# Editing a nanobody against a Streptosporangiaceae response regulator

The target is a response regulator transcription factor from Streptosporangiaceae, possibly a single domain of it.

Target sequence: MASSIAVSDRDLNILTLLAAGFSTELIARHLYVSKPTAAEHCGRLFARFGCKNRTELVAYAYAHGLLETGVWPPHAARQAQQRTWAETLP

Starting nanobody, numbered sequentially along the chain: QVQLVEYGGGSVQAGGYLRLSCVASGSISSFLFMGWYRQAPGKERELVASILSRGQTIYADSVKGRFTISRDNAKNTVYLQMNSLKPEDTAVYYCAAFDIRRGTEPYWGQGTQVTVSS

The two are predicted to dock like this:
Amino acid sequence: MASSIAVSDRDLNILTLLAAGFSTELIARHLYVSKPTAAEHCGRLFARFGCKNRTELVAYAYAHGLLETGVWPPHAARQAQQRTWAETLP
Amino acid sequence: QVQLVEYGGGSVQAGGYLRLSCVASGSISSFLFMGWYRQAPGKERELVASILSRGQTIYADSVKGRFTISRDNAKNTVYLQMNSLKPEDTAVYYCAAFDIRRGTEPYWGQGTQVTVSS
């Protein structure tokens, strides 16, 4: 199954961290950005995919093949990683 | 509980290469994500590269295509191969580790200096 959804590496990495249970604060520390900046990244993902919270977003990511099923800790799906995408979607 | 020691820093000319390593010891688990950060004089610390326990990588835009992070789980070691080095890569490079199950502050190494002369 090929994903029809194009995501940037940054988005895919944020999705993986969210699925791993990182709080917004821990995502910010991991990426070394401010907490508001990390929240903004997460919020843009919610809006883009029409998800109202991280639970829906993580479920969406698994349902659409963005995250690899059957592995722990969470990991981006190989097909999603194979997409070469310019830094961010416009 | 986790101790991190960086190796491999030094001075090179622009266009050169260096390989950093970070050895982790102590309470290591499969839930430990590791990465490299750097801080240049007068600038804020920034993410360089991170590697998750199963090999997914994250890179800062400024190093994509030039730097490669990798990990050897048997040795609890994370590497940063730095190619095509530029003077703006000059910084102290820090290894960090994040225990995703505990949600605690990251563990930091002491840092290693990388200097790239033009």

All structures and binding outcomes here come from computation, not measurement.

## CDR1 and CDR2 around the target's His30

The first design has histidine in place of Leu52, a CDR2 residue that grazes target Thr16, Leu17 and His30. Is predicted binding diminished? No, it is about the same, and the starting nanobody remains the current lead. His52 hydrogen-bonds to the backbone of target Pro74 and rests against His75. The pose shifts, bringing binder Leu32 onto target Pro73 and moving binder Phe33 from target Phe22 to Asn13 and Thr16. Gains and losses may cancel.

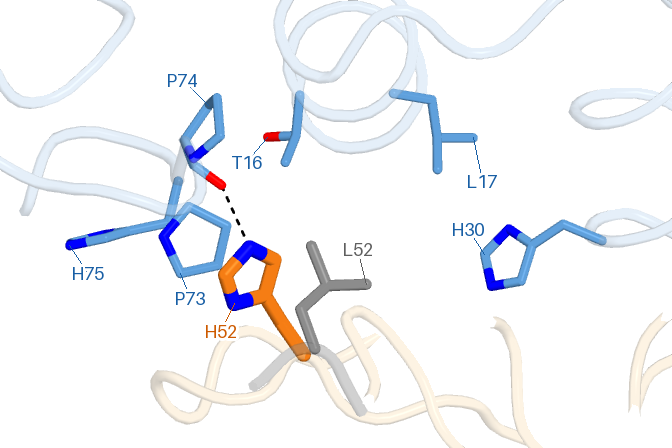
Histidine (orange) in place of Leu52 (gray), with target residues in blue, including His30, Pro74 and His75. Only one of the repeated predictions is pictured each time, with dashes for its possible hydrogen bonds; the text goes by what most predictions agree on, which may be fewer bonds.

The next design has leucine in place of Ser30 in CDR1 and arginine in place of Ser50 in CDR2. Ser30 brushes target Pro73, while Ser50 touches and hydrogen-bonds to target His30. True or false: this variant would outperform the current lead in predicted binding. False, it would underperform. No reliable pose emerges. Arginine may be too long for the serine's niche, though either edit could be responsible.

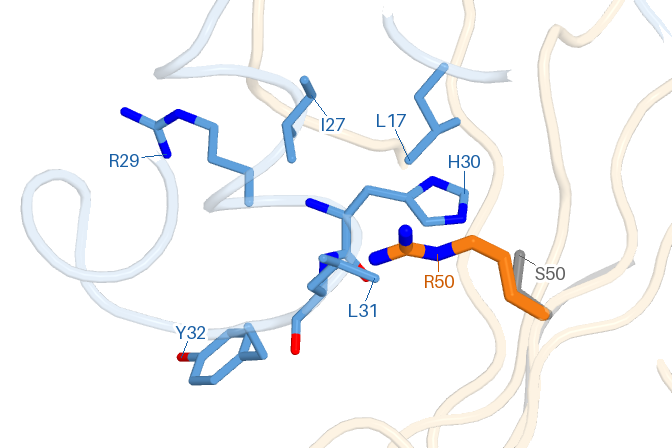
Arginine in place of Ser50, overlaid on the earlier pose near target His30 and Leu31.

## CDR3 and the target's Arg29

Three CDR3 edits come together: isoleucine in place of Phe98, threonine in place of Arg101 and serine in place of Gly103. Phe98 lies against target Arg29, Arg101 has no stable contact, and Gly103 skims target Leu26. Is this a gain-of-affinity combination? No, it reduces predicted affinity. The model cannot place the binder with confidence. Losing a flat ring beside arginine is one possible cause.

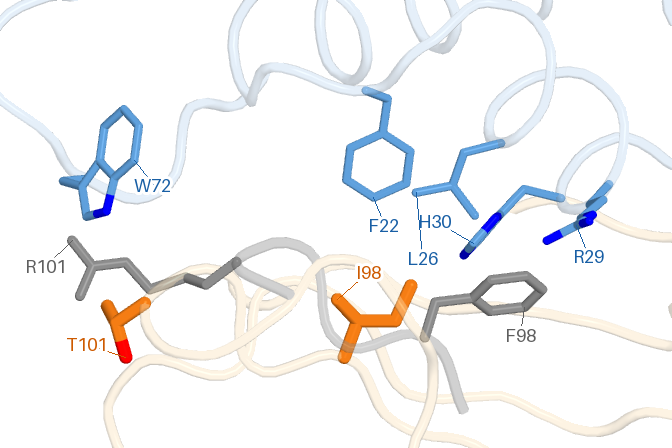
Isoleucine in place of Phe98 and threonine in place of Arg101, near target Leu26 and Arg29.

If threonine in place of Phe98 and tyrosine in place of Arg101 were the only differences from the current lead, would predicted binding remain the same? No, it would decrease. The pose is again uncertain. Threonine would cover less of target Arg29 than the ring does, but both positions have changed in this design too.

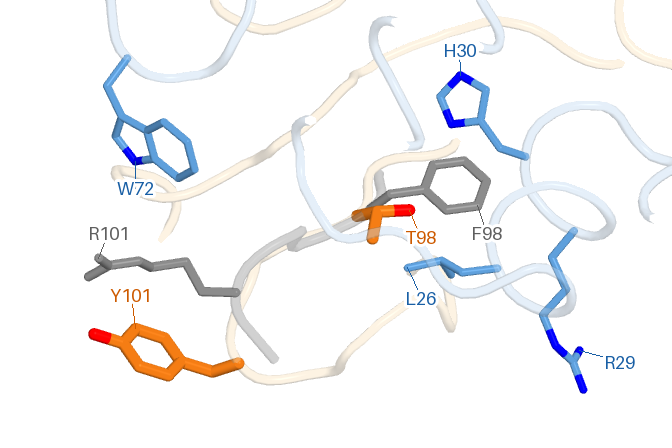
Threonine in place of Phe98 and tyrosine in place of Arg101, overlaid on the earlier pose near target Arg29.

Binder Glu105 forms a salt bridge with target Arg29, while Pro106 makes no lasting contact. Is predicted binding diminished with serine in place of Glu105 and tryptophan in place of Pro106? Yes, it is, and no dependable pose appears. The lost charge pair could matter here, as could freeing a backbone that proline restrains.

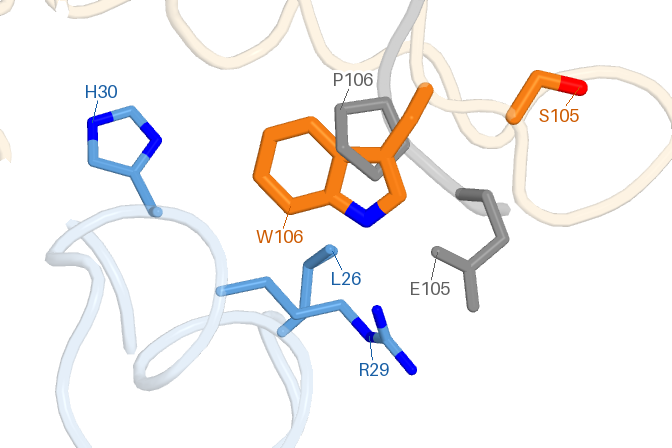
Serine in place of Glu105 and tryptophan in place of Pro106, overlaid on the earlier pose near target Arg29.

## CDR2 and CDR3 along the target's helices

This design has glutamine in place of Gly55, arginine in place of Ile58 and tryptophan in place of Phe98. Gly55 has no regular partner, Ile58 meets target Asn13, and Phe98 meets target Arg29. True or false: the variant is expected to bind better than the current lead. False, it would do worse. Its placement is unresolved. All three edits add bulk, so crowding is plausible.

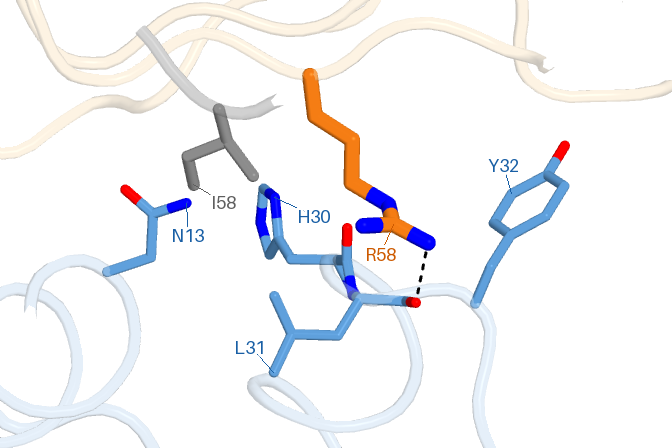
Arginine in place of Ile58, near target Asn13, His30 and Leu31.

Is glutamine in place of Leu52, which lightly touches target Thr16, Leu17 and His30, a gain-of-affinity edit? No, predicted affinity falls. The model settles on no pose. Since histidine is tolerated here, polarity alone is an unlikely explanation. A flexible amide may offer less packing surface than leucine or a ring.

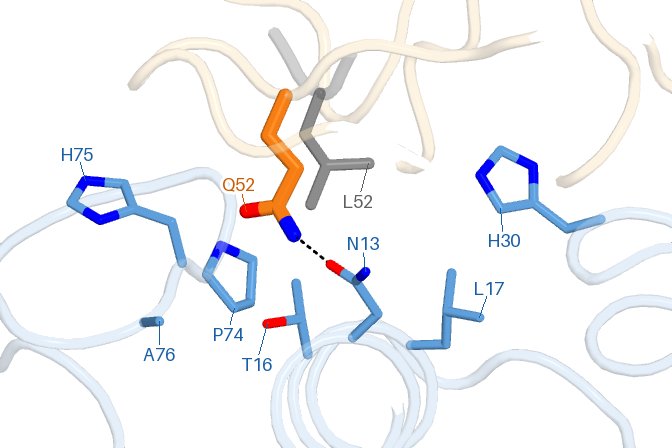
Glutamine in place of Leu52, near target Thr16, Leu17 and His30.

If arginine in place of Phe98, the ring against target Arg29, were the only difference, would modelled binding remain the same? No, it would decrease, with no trustworthy pose. This design isolates position 98. Two positive charges may repel, but the loss of phenylalanine's fit is the explanation that suits every replacement tried there.

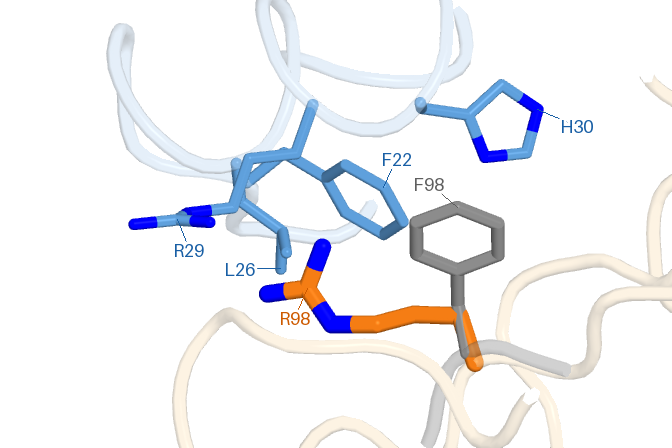
Arginine in place of Phe98, overlaid on the earlier pose near target Leu26 and Arg29.

Thr57 in CDR2 only just reaches target Asn13. Is predicted binding diminished with leucine in place of Thr57? No, it is greatly enhanced, and this design becomes the current lead. Leu57 itself has no stable target contact. However, the pose shifts, and binder Leu32, Leu52 and Arg54 gain contacts with target Leu26, Phe22 and Trp72, respectively. The benefit seems indirect, perhaps a reseating of CDR2 that improves hydrophobic packing.

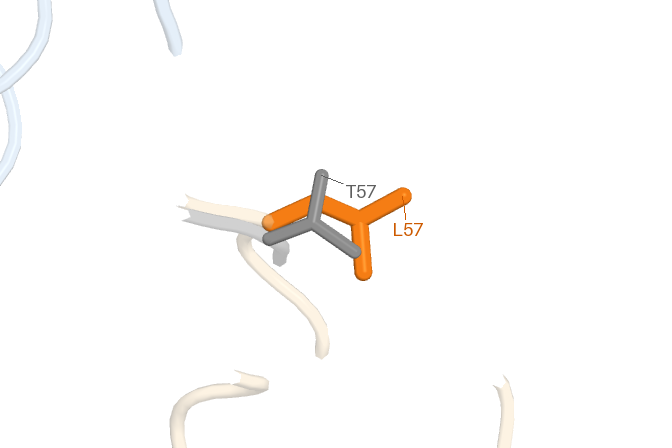
Leucine in place of Thr57, with the old binder overlaid on the new pose and no target residue close enough to show.

## The loops facing the target's Asn13, Phe22 and His30

With Leu57 carried forward, the next design has isoleucine in place of Leu32 and glycine in place of Gln56. In CDR1, Leu32 sits against target Phe22 and Leu26; in CDR2, Gln56 meets target Thr16 and Pro73. True or false: this variant would beat the current lead in predicted binding. False, it would fall far short. No convincing pose remains. Glycine removes a contacting side chain and may loosen the loop, though its effect is not isolated.

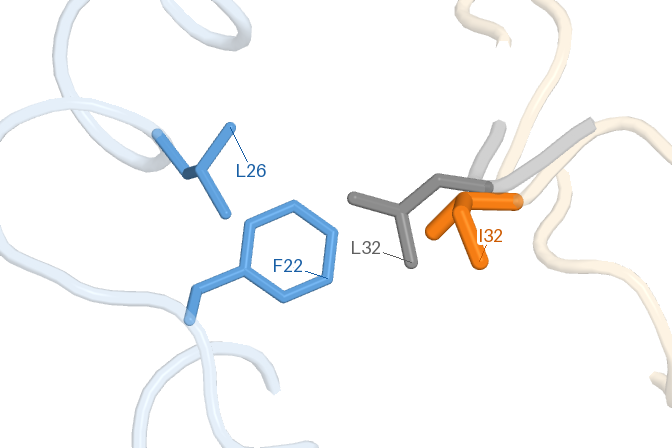
Isoleucine in place of Leu32, overlaid on the earlier pose near target Phe22 and Leu26.

Binder Ile58 now nestles among target Asn13, Thr16, Leu17 and His30. Is leucine in place of Ile58 a gain-of-affinity edit? No, predicted affinity drops sharply, and the pose becomes uncertain. The two side chains are equally large but branch differently, so shape may matter in this setting.

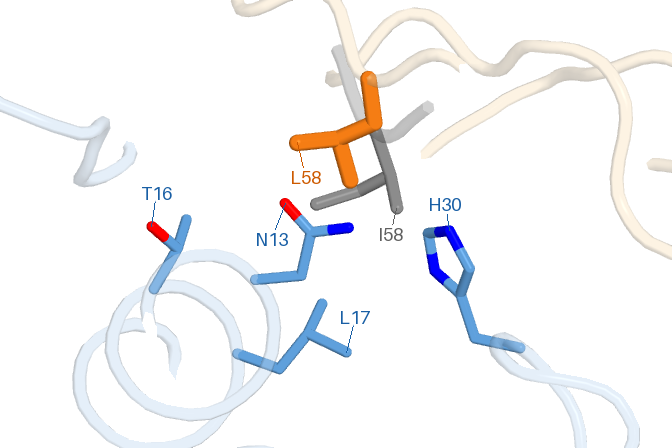
Leucine in place of Ile58, near target Asn13, Thr16, Leu17 and His30.

The backbone of Tyr59 in CDR2 hydrogen-bonds to target Asn13. If proline in place of Tyr59 were the only difference, would predicted binding remain the same? No, it would decrease greatly. Pro59 merely grazes Asn13, and framework Leu47 loses contact with target Leu31. Proline lacks a backbone NH and constrains the chain, either of which could explain the missing bond.

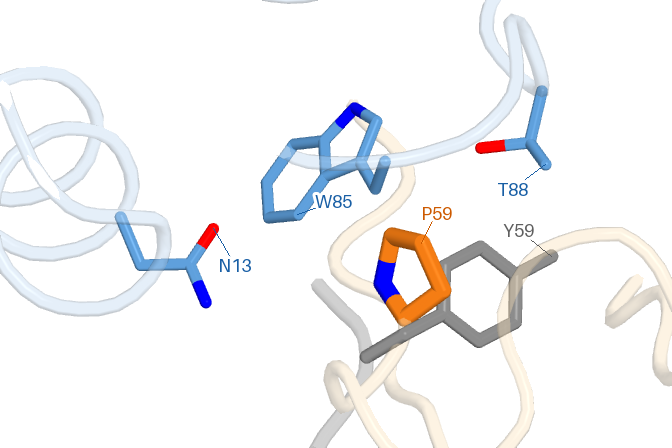
Proline in place of Tyr59, near target Asn13, Trp85 and Thr88.

Is modelled binding diminished with histidine in place of Ser50, the hydrogen-bond partner of target His30? Yes, severely. The model finds no secure placement. As with arginine earlier, a larger side chain probably cannot fit where serine reaches His30.

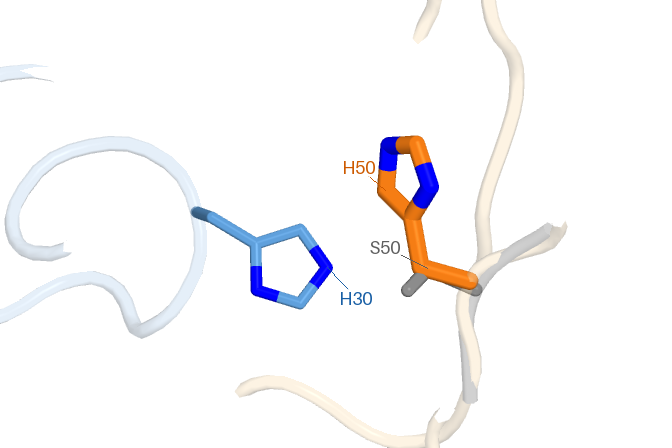
Histidine in place of Ser50, overlaid on the earlier pose beside target His30.

## CDR3 charges and the neighboring loops

In the current lead, Glu105 no longer makes a consistent target contact. True or false: glutamine in place of Glu105 would improve predicted binding. False, it would be far weaker, with no reliable pose. The edit removes a charge while keeping the shape, and the contacts do not explain the result.

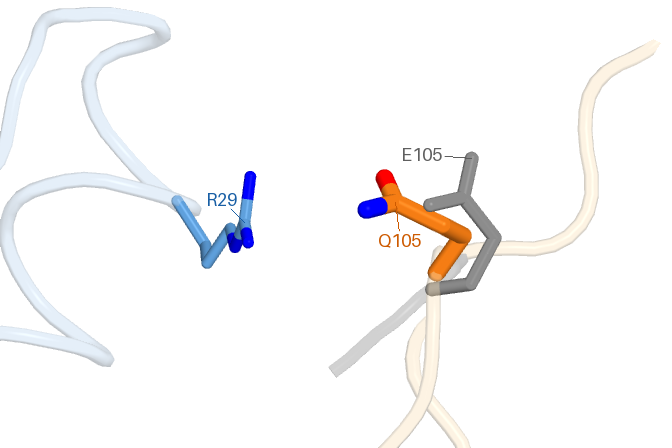
Glutamine in place of Glu105, overlaid on the earlier pose near target Arg29.

Now leucine in place of Ile58 and glutamine in place of Glu105 join glutamate in place of Ile100, a CDR3 residue touching target Leu26. Is this a gain-of-affinity combination? Yes, predicted affinity improves, and all three edits enter the current lead.

Leu58 keeps isoleucine's four partners, Glu100 has no stable contact, and Gln105 brushes target Arg29. Binder Thr104 gains target Glu25, while binder Leu47 loses target Leu31. Two edits that are costly alone thus succeed in company. Glu100 may compensate by restoring negative charge to CDR3, but it is never tested by itself.

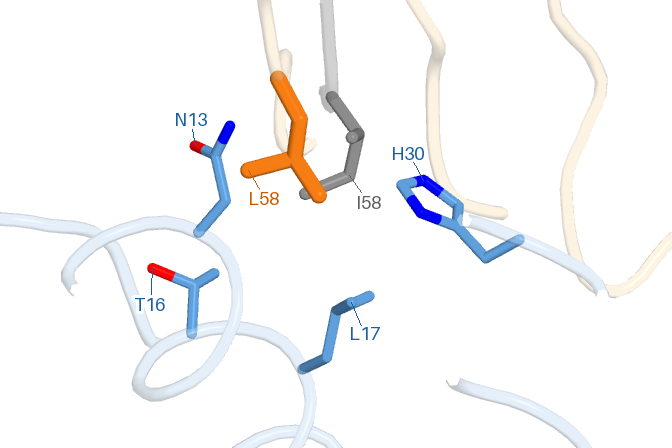
Leucine in place of Ile58, among target Asn13, Thr16, Leu17 and His30.

Binder Leu32 contacts target Phe22 and Leu26, and Leu58 contacts target Asn13, Thr16, Leu17 and His30. With isoleucine in place of Leu32 and isoleucine in place of Leu58, would predicted binding remain the same? No, it would increase, making this design the current lead. Both positions keep their partners. Binder Phe98 regains target Arg29, and Thr104 releases target Glu25. A subtly better fit is plausible, although neither edit can take sole credit.

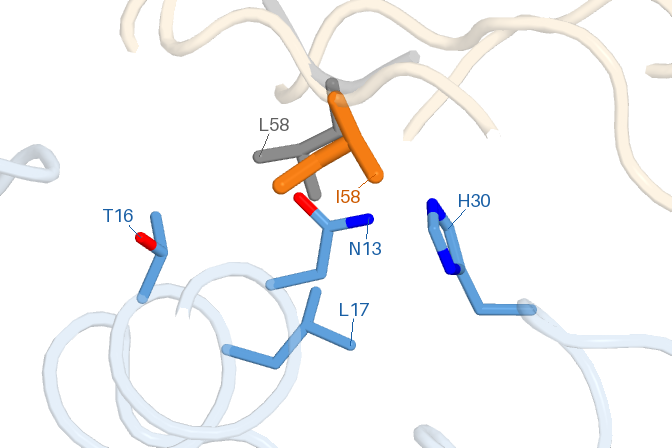
Isoleucine in place of Leu58, among target Asn13, Thr16, Leu17 and His30.

Phe33 in CDR1 rests on target Phe22 and His30, and Ser50 hydrogen-bonds to that same histidine. Is predicted binding diminished with tyrosine in place of Phe33 and glutamine in place of Ser50? Yes, greatly. No clear pose is found. Both edits may crowd His30, consistent with the other enlargements at position 50.

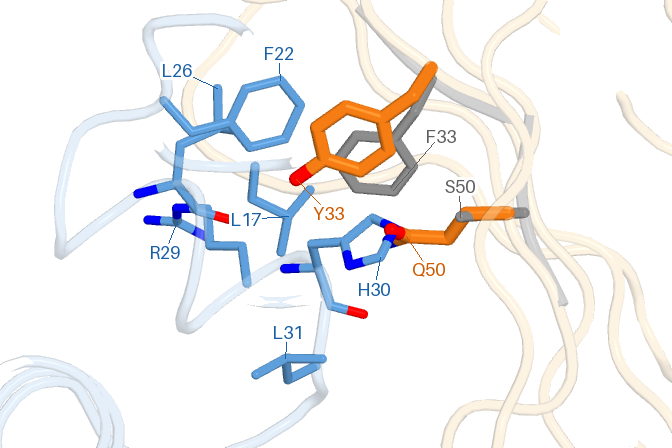
Tyrosine in place of Phe33 and glutamine in place of Ser50, overlaid on the earlier pose near target Phe22 and His30.

Binder Gln56 touches target Thr16 and Pro73 and hydrogen-bonds to the Pro74 backbone, while Gln105 skims target Arg29. True or false: valine in place of Gln56 with glutamate in place of Gln105 would outperform the current lead in predicted binding. False, it would do far worse.

Val56 keeps only Pro73, and Glu105 forms no salt bridge. Binder Thr104 gains a hydrogen bond to target Arg29, but binder Ile32 loses target Leu26, and Leu52 and Ile58 lose target Leu17. Losing glutamine's reach and polar tip may unseat CDR2, though the edits are not separated.

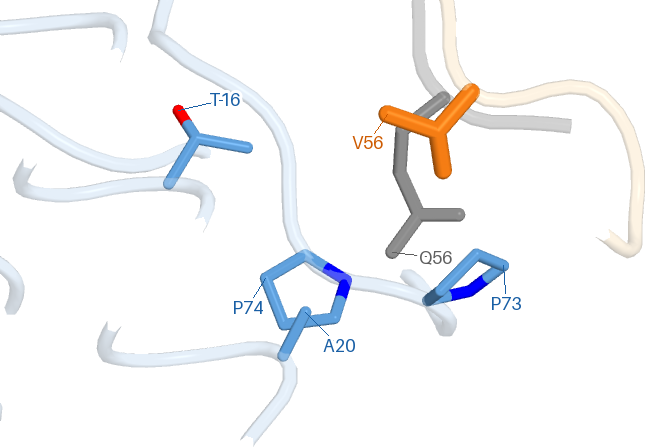
Valine in place of Gln56, near target Thr16, Pro73 and Pro74.

## What the target wants from a binder

The best design carries Ile32, Leu57, Glu100 and Gln105. It has a confidently modelled interface and is predicted to bind far better than the starting nanobody.

Final sequence: QVQLVEYGGGSVQAGGYLRLSCVASGSISSFIFMGWYRQAPGKERELVASILSRGQLIYADSVKGRFTISRDNAKNTVYLQMNSLKPEDTAVYYCAAFDERRGTQPYWGQGTQVTVSS

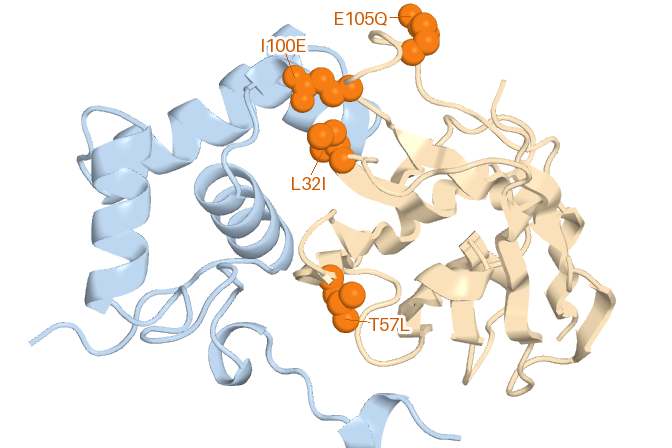
The final complex, with the target pale blue, the binder pale orange and side chains that differ from the start as orange spheres.

The predictions favor hydrophobic cover for target Leu17, Phe22 and Leu26, supplied by binder Ile32, Phe33, Leu52, Ile58 and Phe98, whose ring also meets target Arg29. Beside target His30, they favor a small hydrogen-bonding serine at binder position 50. In CDR2, they favor a long polar glutamine at 56, a backbone at 59 that can bond to target Asn13, and leucine at 57, the only edit that helps alone.

The unedited framework contributes too. Binder Tyr37, Arg45 and Trp108 surround target Tyr32, and binder Lys64 forms a salt bridge with target Asp9.

The predictions argue against bulk at binder position 50, glutamine at 52, proline at 59 and replacing Phe98, and less directly against shortening Gln56. They favor judging positions 58, 100 and 105 together, since an edit's effect there can depend on the rest of the design.